Mutating a minibinder against a DUF7674 domain-containing protein

The target was a DUF7674 domain-containing protein from an uncultured bacterium: MTTLVKRKLRPQTADELWTVLTEIFPGFSAHCEDEEIQPETTLHFVMTDFTTYFGGNRDTFSESQLRKLALFINNAVSVGDNLENAIGTCFLEHLRQVRGYKILAPFLSRQAKDKTHA

The starting binder was: SEEELEEVIYKVSQYIRAIKELLKYLYNLIKRAINAIKSGDYKKAIKLIKKIFKIIPFILYIIYLMFSEIIRFLEEEEEEEEEED

Here is the predicted structure of the unmutated complex.
Amino acid sequence: MTTLVKRKLRPQTADELWTVLTEIFPGFSAHCEDEEIQPETTLHFVMTDFTTYFGGNRDTFSESQLRKLALFINNAVSVGDNLENAIGTCFLEHLRQVRGYKILAPFLSRQAKDKTHA
Amino acid sequence: SEEELEEVIYKVSQYIRAIKELLKYLYNLIKRAINAIKSGDYKKAIKLIKKIFKIIPFILYIIYLMFSEIIRFLEEEEEEEEEED
Repeated sequence: MTTLVKRKLRPQTADELWTVLTEIFPGFSAHCEDEEIQPETTLHFVMTDFTTYFGGNRDTFSESQLRKLALFINNAVSVGDNLENAIGTCFLEHLRQVRGYKILAPFLSRQAKDKTHA
Repeated sequence: SEEELEEVIYKVSQYIRAIKELLKYLYNLIKRAINAIKSGDYKKAIKLIKKIFKIIPFILYIIYLMFSEIIRFLEEEEEEEEEED
């Protein structure tokens, strides 16, 4: 029980990360292909896919979804692990390019904003 | 300074990790697309190729960011070596 809650807060696998993101954004599940996460799929690819989805749908999200996403990101970027690397390089550093910065920035921590290049 | 160099090396290592993970996945997508073509499943092949098209720009941008950090550091070090006339 406690381990499952910890994994939702700090996913360690692509499948766990996909689950966290689809719980906040049900529409992301339809963005993915017709099959479940493949064994070779990485945290980095899930975040790359999510970044495309997020930018393409930036005008459709509720404040609640944005706050939940930001809370997840803010907690993830404080640890310095593979999850932070995937979120930083594959999502945050692309956030301005996909025009998602403006809607998410109000909820991001300073540490997370520092990873979004101007 | 040595601290600035260590920071750049750390950042570069983080970008390299991301590039490696994305290239590994790209290679697998290419293999799956080829197999789909061989089996005549053209709808699957098209979906995989479109996914490949989405990933390539992300890899290129990460490479750009990596070299931008390196160049920024090198230019700062060169400016510090210049003397005032």

Every structure and binding outcome here came from prediction, and nothing was measured.

The first variant was A18G, in binder helix 1, where the alanine had rested against target T89. Honestly, the mutant looked like a large improvement in predicted binding. G18 only grazed target H44, N85 and T89, but nearby packing shifted. Binder L22 moved from target H44 to T48, binder Y25 also reached that threonine, and binder K24 met target F45. Removing the methyl group may have let the helix settle more favorably. This variant became the current lead.

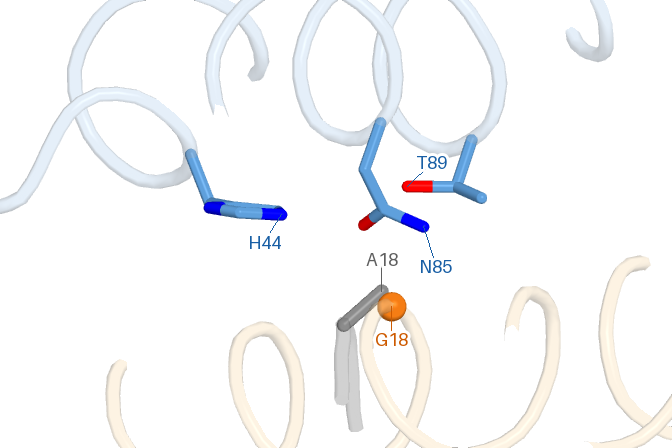
A18G beside target H44, N85 and T89, with the old side chain in gray, the new one in orange and target residues in blue. Here and below, any dashes link polar atoms that lie close in one sampled model; the discussion ignores those that don't recur across predictions.

E21L+Y25N+K54S changed both helices. In helix 1, E21 had hydrogen-bonded to target T42 and touched H44, while binder Y25 had lain against target F45, T48 and D49, hydrogen-bonding to the aspartate. In helix 2, K54 had touched target T52. The predicted effect on binding was strongly negative. L21 kept the packing without the hydrogen bond, N25 bonded to target T42 and kept F45 but lost T48 and D49, and binder S54 made no lasting contact. Any of these losses could have contributed.

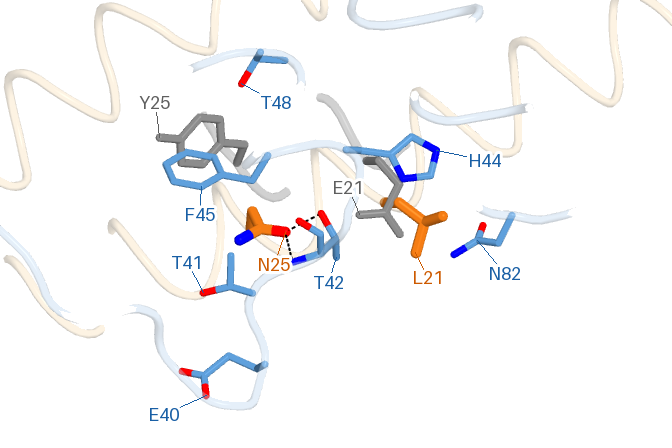
Y25N and E21L with target E40, T41, T42, H44, F45, T48 and N82.

In R17K+E21T+F58W, the helix 1 arginine had touched target N85, and the glutamate target T42 and H44. The phenylalanine, in helix 2, had sat among target T48, T51, T52, H94 and V98. We expected this variant to bind far more weakly than the current lead. It could not be placed reliably on the target, so its contacts were unknown. Tryptophan may have been too bulky or threonine too short, but neither was tested alone.

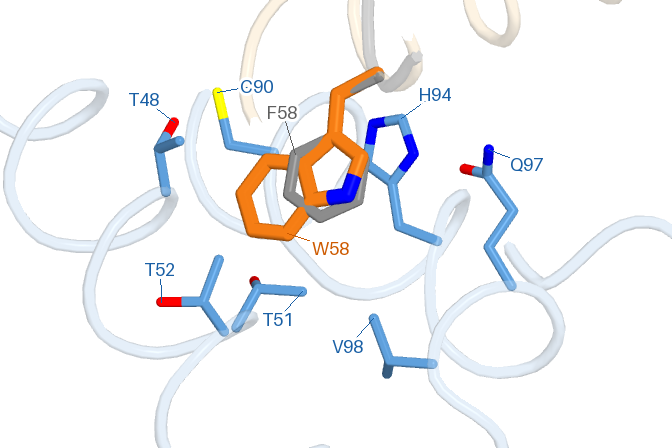
F58W, laid onto the earlier design's pose, with target T48, T51, T52, H94 and V98.

E21N changed only the glutamate that met target T42 and H44. This form of the binder was predicted to grip the target less tightly. N21 still leaned on target H44 but no longer touched T42. The shorter, neutral side chain probably could not reproduce the glutamate's hydrogen bond.

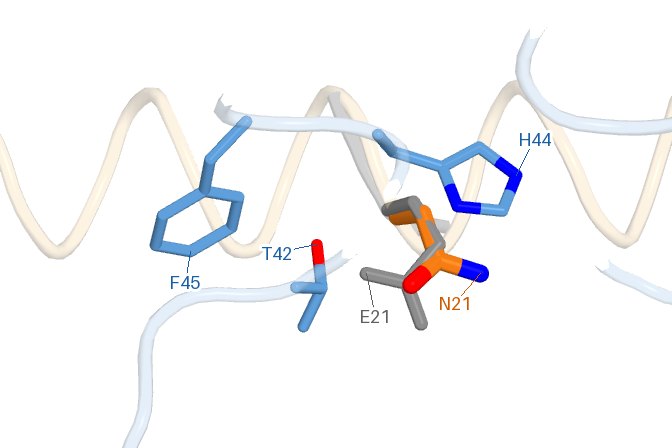
E21N with target T42, H44 and F45.

E21K+N28Q+K51D replaced the same glutamate along with N28 in helix 1, which had hydrogen-bonded to target E40 and touched F45, and K51 in helix 2, which had formed salt bridges with target E35 and D49. On this prediction, the mutations made binding much weaker. The binder adopted a different pose, with K21 paired to target D49, its D51 paired to target R99, and its Q28 lacking a stable partner. The charge reversals likely upset the match to the target's acidic patch.

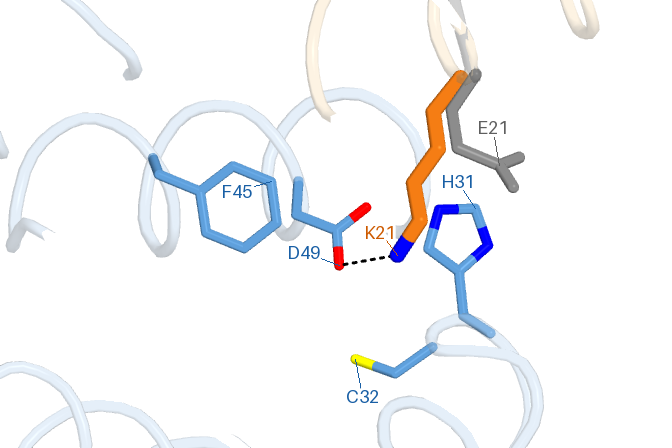
E21K, with the old binder laid onto the new pose, near target H31, C32, F45 and D49.

R17Q replaced the helix 1 arginine lying against target N85. Judged against the current lead, the variant's modelled hold was neither firmer nor looser. Q17 kept that contact and added a hydrogen bond to target N82, suggesting that a positive charge was dispensable here. The mutation was not kept.

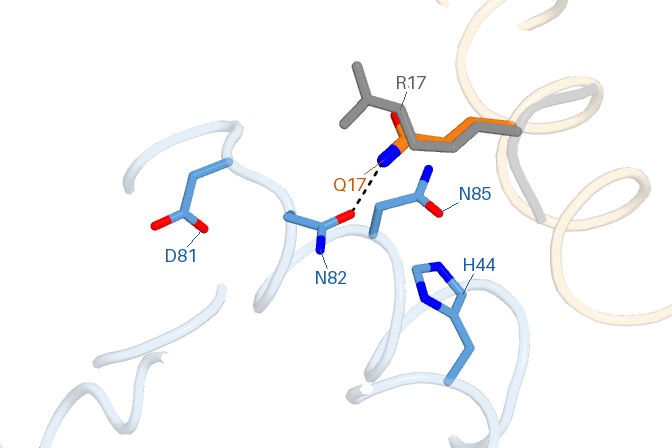
R17Q with target H44, D81, N82 and N85.

Next came L22R+Y25F+E69D. In helix 1, the leucine had packed against target T48 and C90, and the tyrosine had bonded to target D49. The helix 2 glutamate had only brushed target H117. The mutant honestly looked like a big step backward in the prediction. R22 found hydrogen bonds to target T48, H94 and the T89 backbone, but burying its charge may have cost more than they returned. Binder F25, lacking a hydroxyl, lost target D49, and binder D69 merely skimmed target A118.

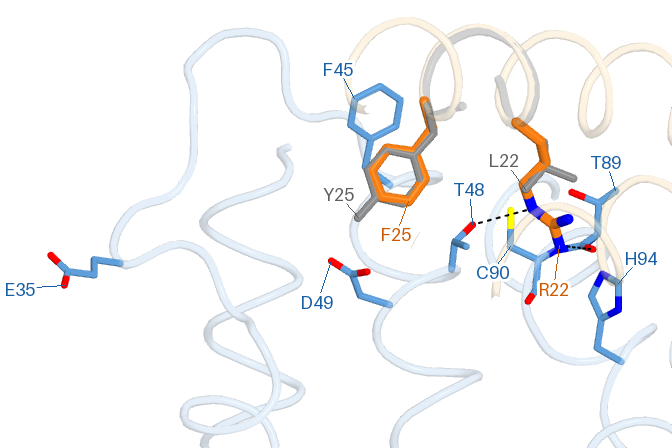
L22R and Y25F with target F45, T48, D49, T89, C90 and H94.

E78A altered a residue late in helix 2 that had made no consistent contact with the target. Its computed effect on binding was neutral. The alanine made none either, as suited a position away from the interface, and the current lead stayed.

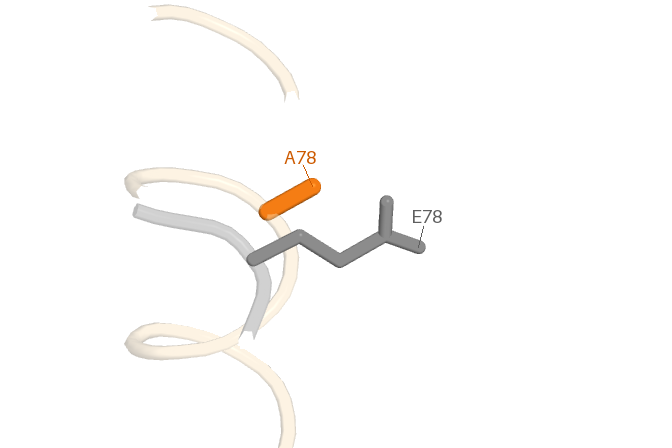
E78A, with no target residue near enough to draw.

Y25I changed only the helix 1 tyrosine spanning target F45, T48 and D49. For this variant, expected binding was far weaker than the current lead's. I25 touched only target H44 and F45. Binder E21 also lost target T42, and binder L22 lost target T48. A short, branched side chain apparently could not replace the ring and hydroxyl, and the disturbance spread to its neighbors.

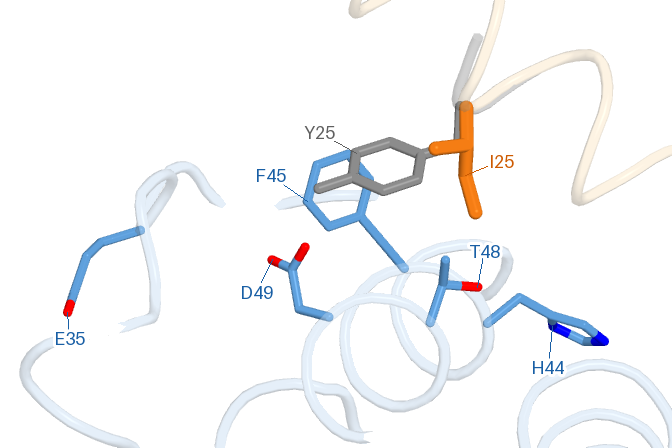
Y25I with target E35, H44, F45, T48 and D49.

L65Y replaced a helix 2 leucine that had rested on target E93 and H117. The L65Y form was modelled as gripping about as tightly as the current lead. Y65 retained only target H117. Binder Y15 gained packing against target E93, while binder I62 drew away from target E93 and H94. Gains and losses may have cancelled, and the mutation was dropped.

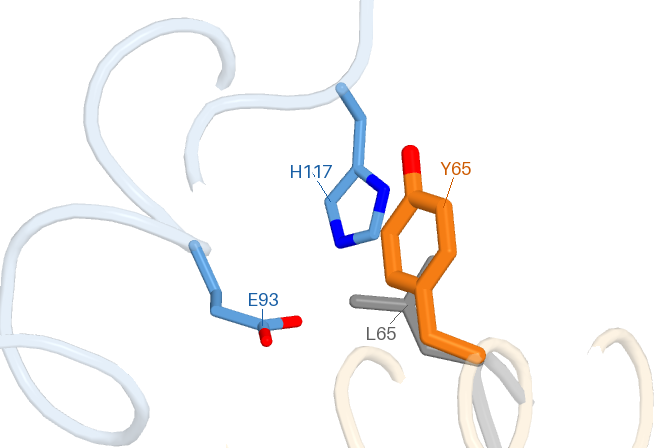
L65Y with target E93 and H117.

In R17K+K54L+I62L, the helix 1 arginine had touched target N85. In helix 2, the lysine had touched target T52, and the isoleucine target T89, E93 and H94. On this prediction, the combination made binding stronger. Each new residue kept those partners, and K17 added a hydrogen bond to target N82, although binder Y15 lost its bond to target E93. Leucine may have suited the methyl group of target T52 better than lysine had, but the contacts did not single out a cause. All three mutations joined A18G in the current lead.

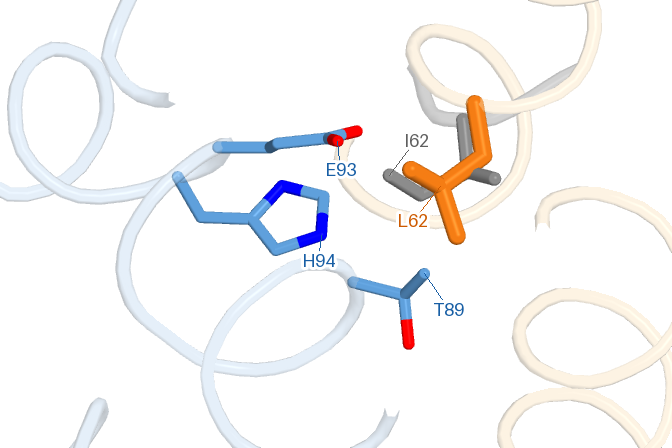
I62L with target T89, E93 and H94.

Y15D+K17F+R32F lay entirely in helix 1. The tyrosine had leaned on target E93, the lysine had met target N82 and N85, and the arginine had formed a salt bridge with target E35. Judged against the current lead, the predicted hold was looser. D15 put a negative charge beside target E93. Binder F17 touched target H44 and N85 but gave up the N82 bond, and binder F32 only grazed target E40. Repulsion and lost polar contacts probably outweighed some added packing by binder F58 and Y61.

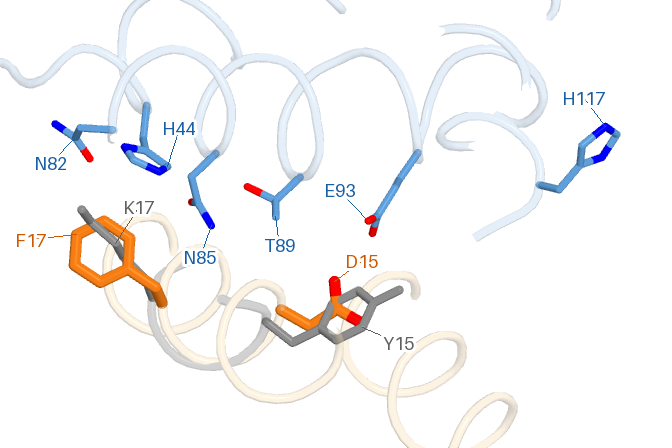
K17F and Y15D with target H44, N82, N85, T89, E93 and H117.

G18H+Y25L+K51T replaced the helix 1 glycine close to target H44, N85 and T89, the tyrosine on target F45, T48 and D49, and the helix 2 lysine paired with target D49. Honestly, this mutant looked like a large step backward in predicted binding. No trustworthy arrangement of the complex emerged. Crowding at binder position 18 and loss of the tyrosine would both have fitted the earlier single mutations, though their shares could not be separated from that of K51T.

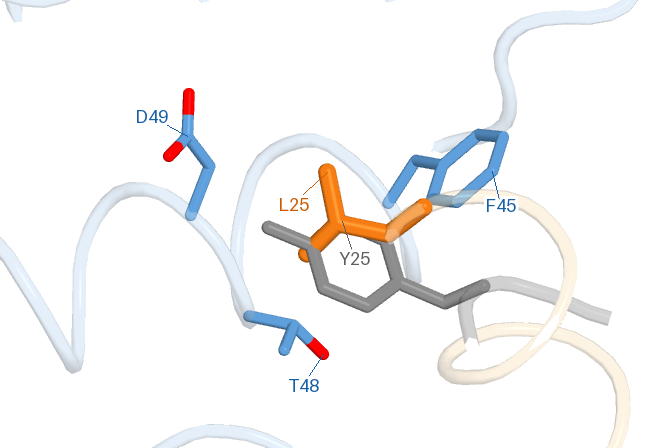
Y25L with target F45, T48 and D49.

P57L replaced a helix 2 proline whose backbone had hydrogen-bonded to target Q97. The predicted effect on binding was neutral. L57 made only glancing contact with that glutamine. Leucine generally suits a helix better, which might have offset the lost bond. The proline stayed.

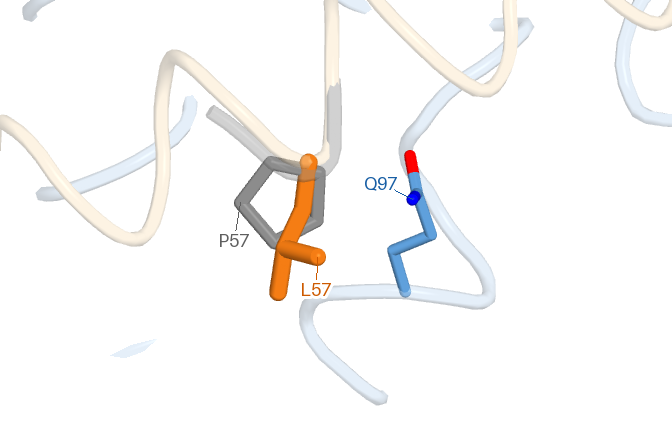
P57L with target Q97.

In K17R+Y61F+L62V, the helix 1 lysine had engaged target N82 and N85. In helix 2, the tyrosine had touched target Q97, and the leucine target T89, E93 and H94. We expected binding on par with the current lead's. R17 kept the lysine's partners and added target H44, binder F61 stayed on target Q97, and the smaller binder V62 scarcely reached the leucine's partners. These conservative changes were either individually mild or offsetting, and none was kept.

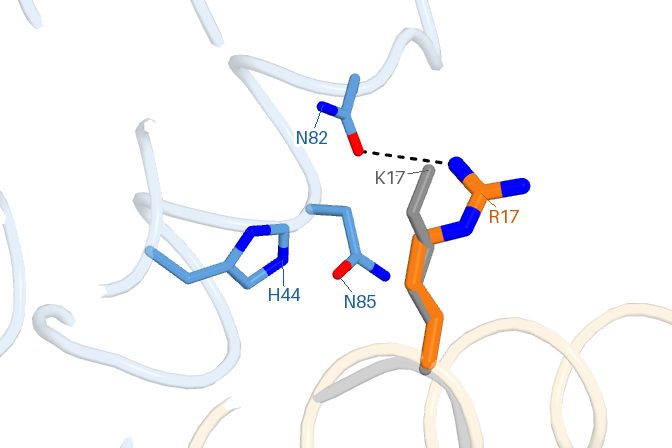
K17R with target H44, N82 and N85.

N28V+F53I+L65A changed two residues that had no stable target contact in the current lead, N28 in helix 1 and F53 in helix 2, plus the leucine resting on target E93 and H117. This form of the binder was predicted to grip more tightly. V28 packed against target F45, binder I53 remained unengaged, and binder A65 only brushed the leucine's partners. Binder Y15 regained its hydrogen bond to target E93, binder R32 added a salt bridge to target E40, and binder F58 returned to target T48. The new hydrophobic contact or the room left by alanine may have helped, but neither was isolated. All three were kept.

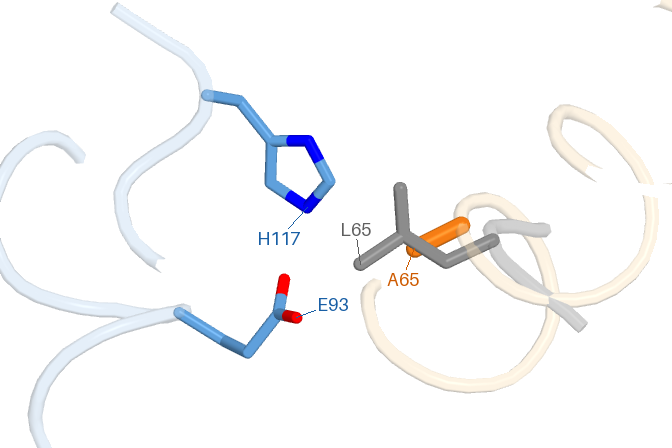
L65A with target E93 and H117.

The best design overall was R17K+A18G+N28V+F53I+K54L+I62L+L65A, with a confidently modelled interface and predicted binding far better than the starting binder's. Its sequence was: SEEELEEVIYKVSQYIKGIKELLKYLYVLIKRAINAIKSGDYKKAIKLIKKIILIIPFILYLIYAMFSEIIRFLEEEEEEEEEED

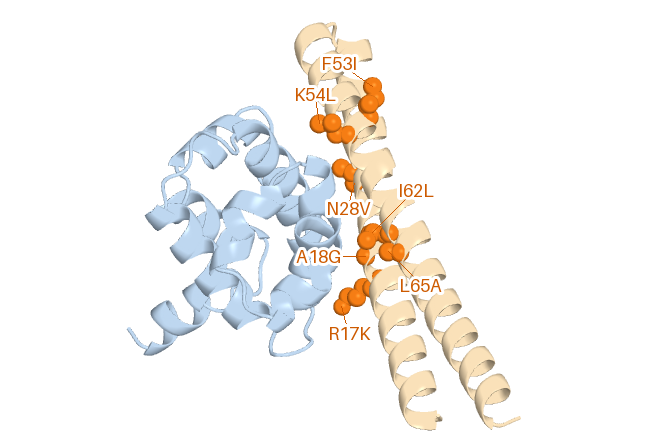
The whole final complex, with the target in pale blue, the binder in pale orange and side chains that differ from the start as orange spheres.

Along binder helix 1, the predictions favored glycine at 18, glutamate at 21 to reach target T42, and tyrosine at 25 to cover target F45 and T48 and bond to D49. Single mutations supported each choice. Binder position 17 accepted several long polar side chains near target N82 and N85. Less direct evidence favored leucine at 22 against target T48 and C90, valine at 28 against target F45, and tyrosine at 15 beside target E93. Binder Q14, never mutated, hydrogen-bonded to target N85.

Along helix 2, the favored design offered a largely nonpolar face, with leucine at 54 on target T52, phenylalanine at 58 among target T48, T51, H94 and V98, and an aromatic residue at 61 and leucine at 62 near target E93 and H94. Alanine sufficed at binder position 65. Positive charges at binder R32, K47 and K51 complemented target D34, E35, E40 and D49.

The predictions argued against shortening binder residues 21 or 25. On the evidence of combined mutations only, they also disfavored added bulk at binder positions 18 or 58, positive charge at 21 or 22, acids at 15 or 51, and phenylalanine in place of the polar contacts at 17 and 32.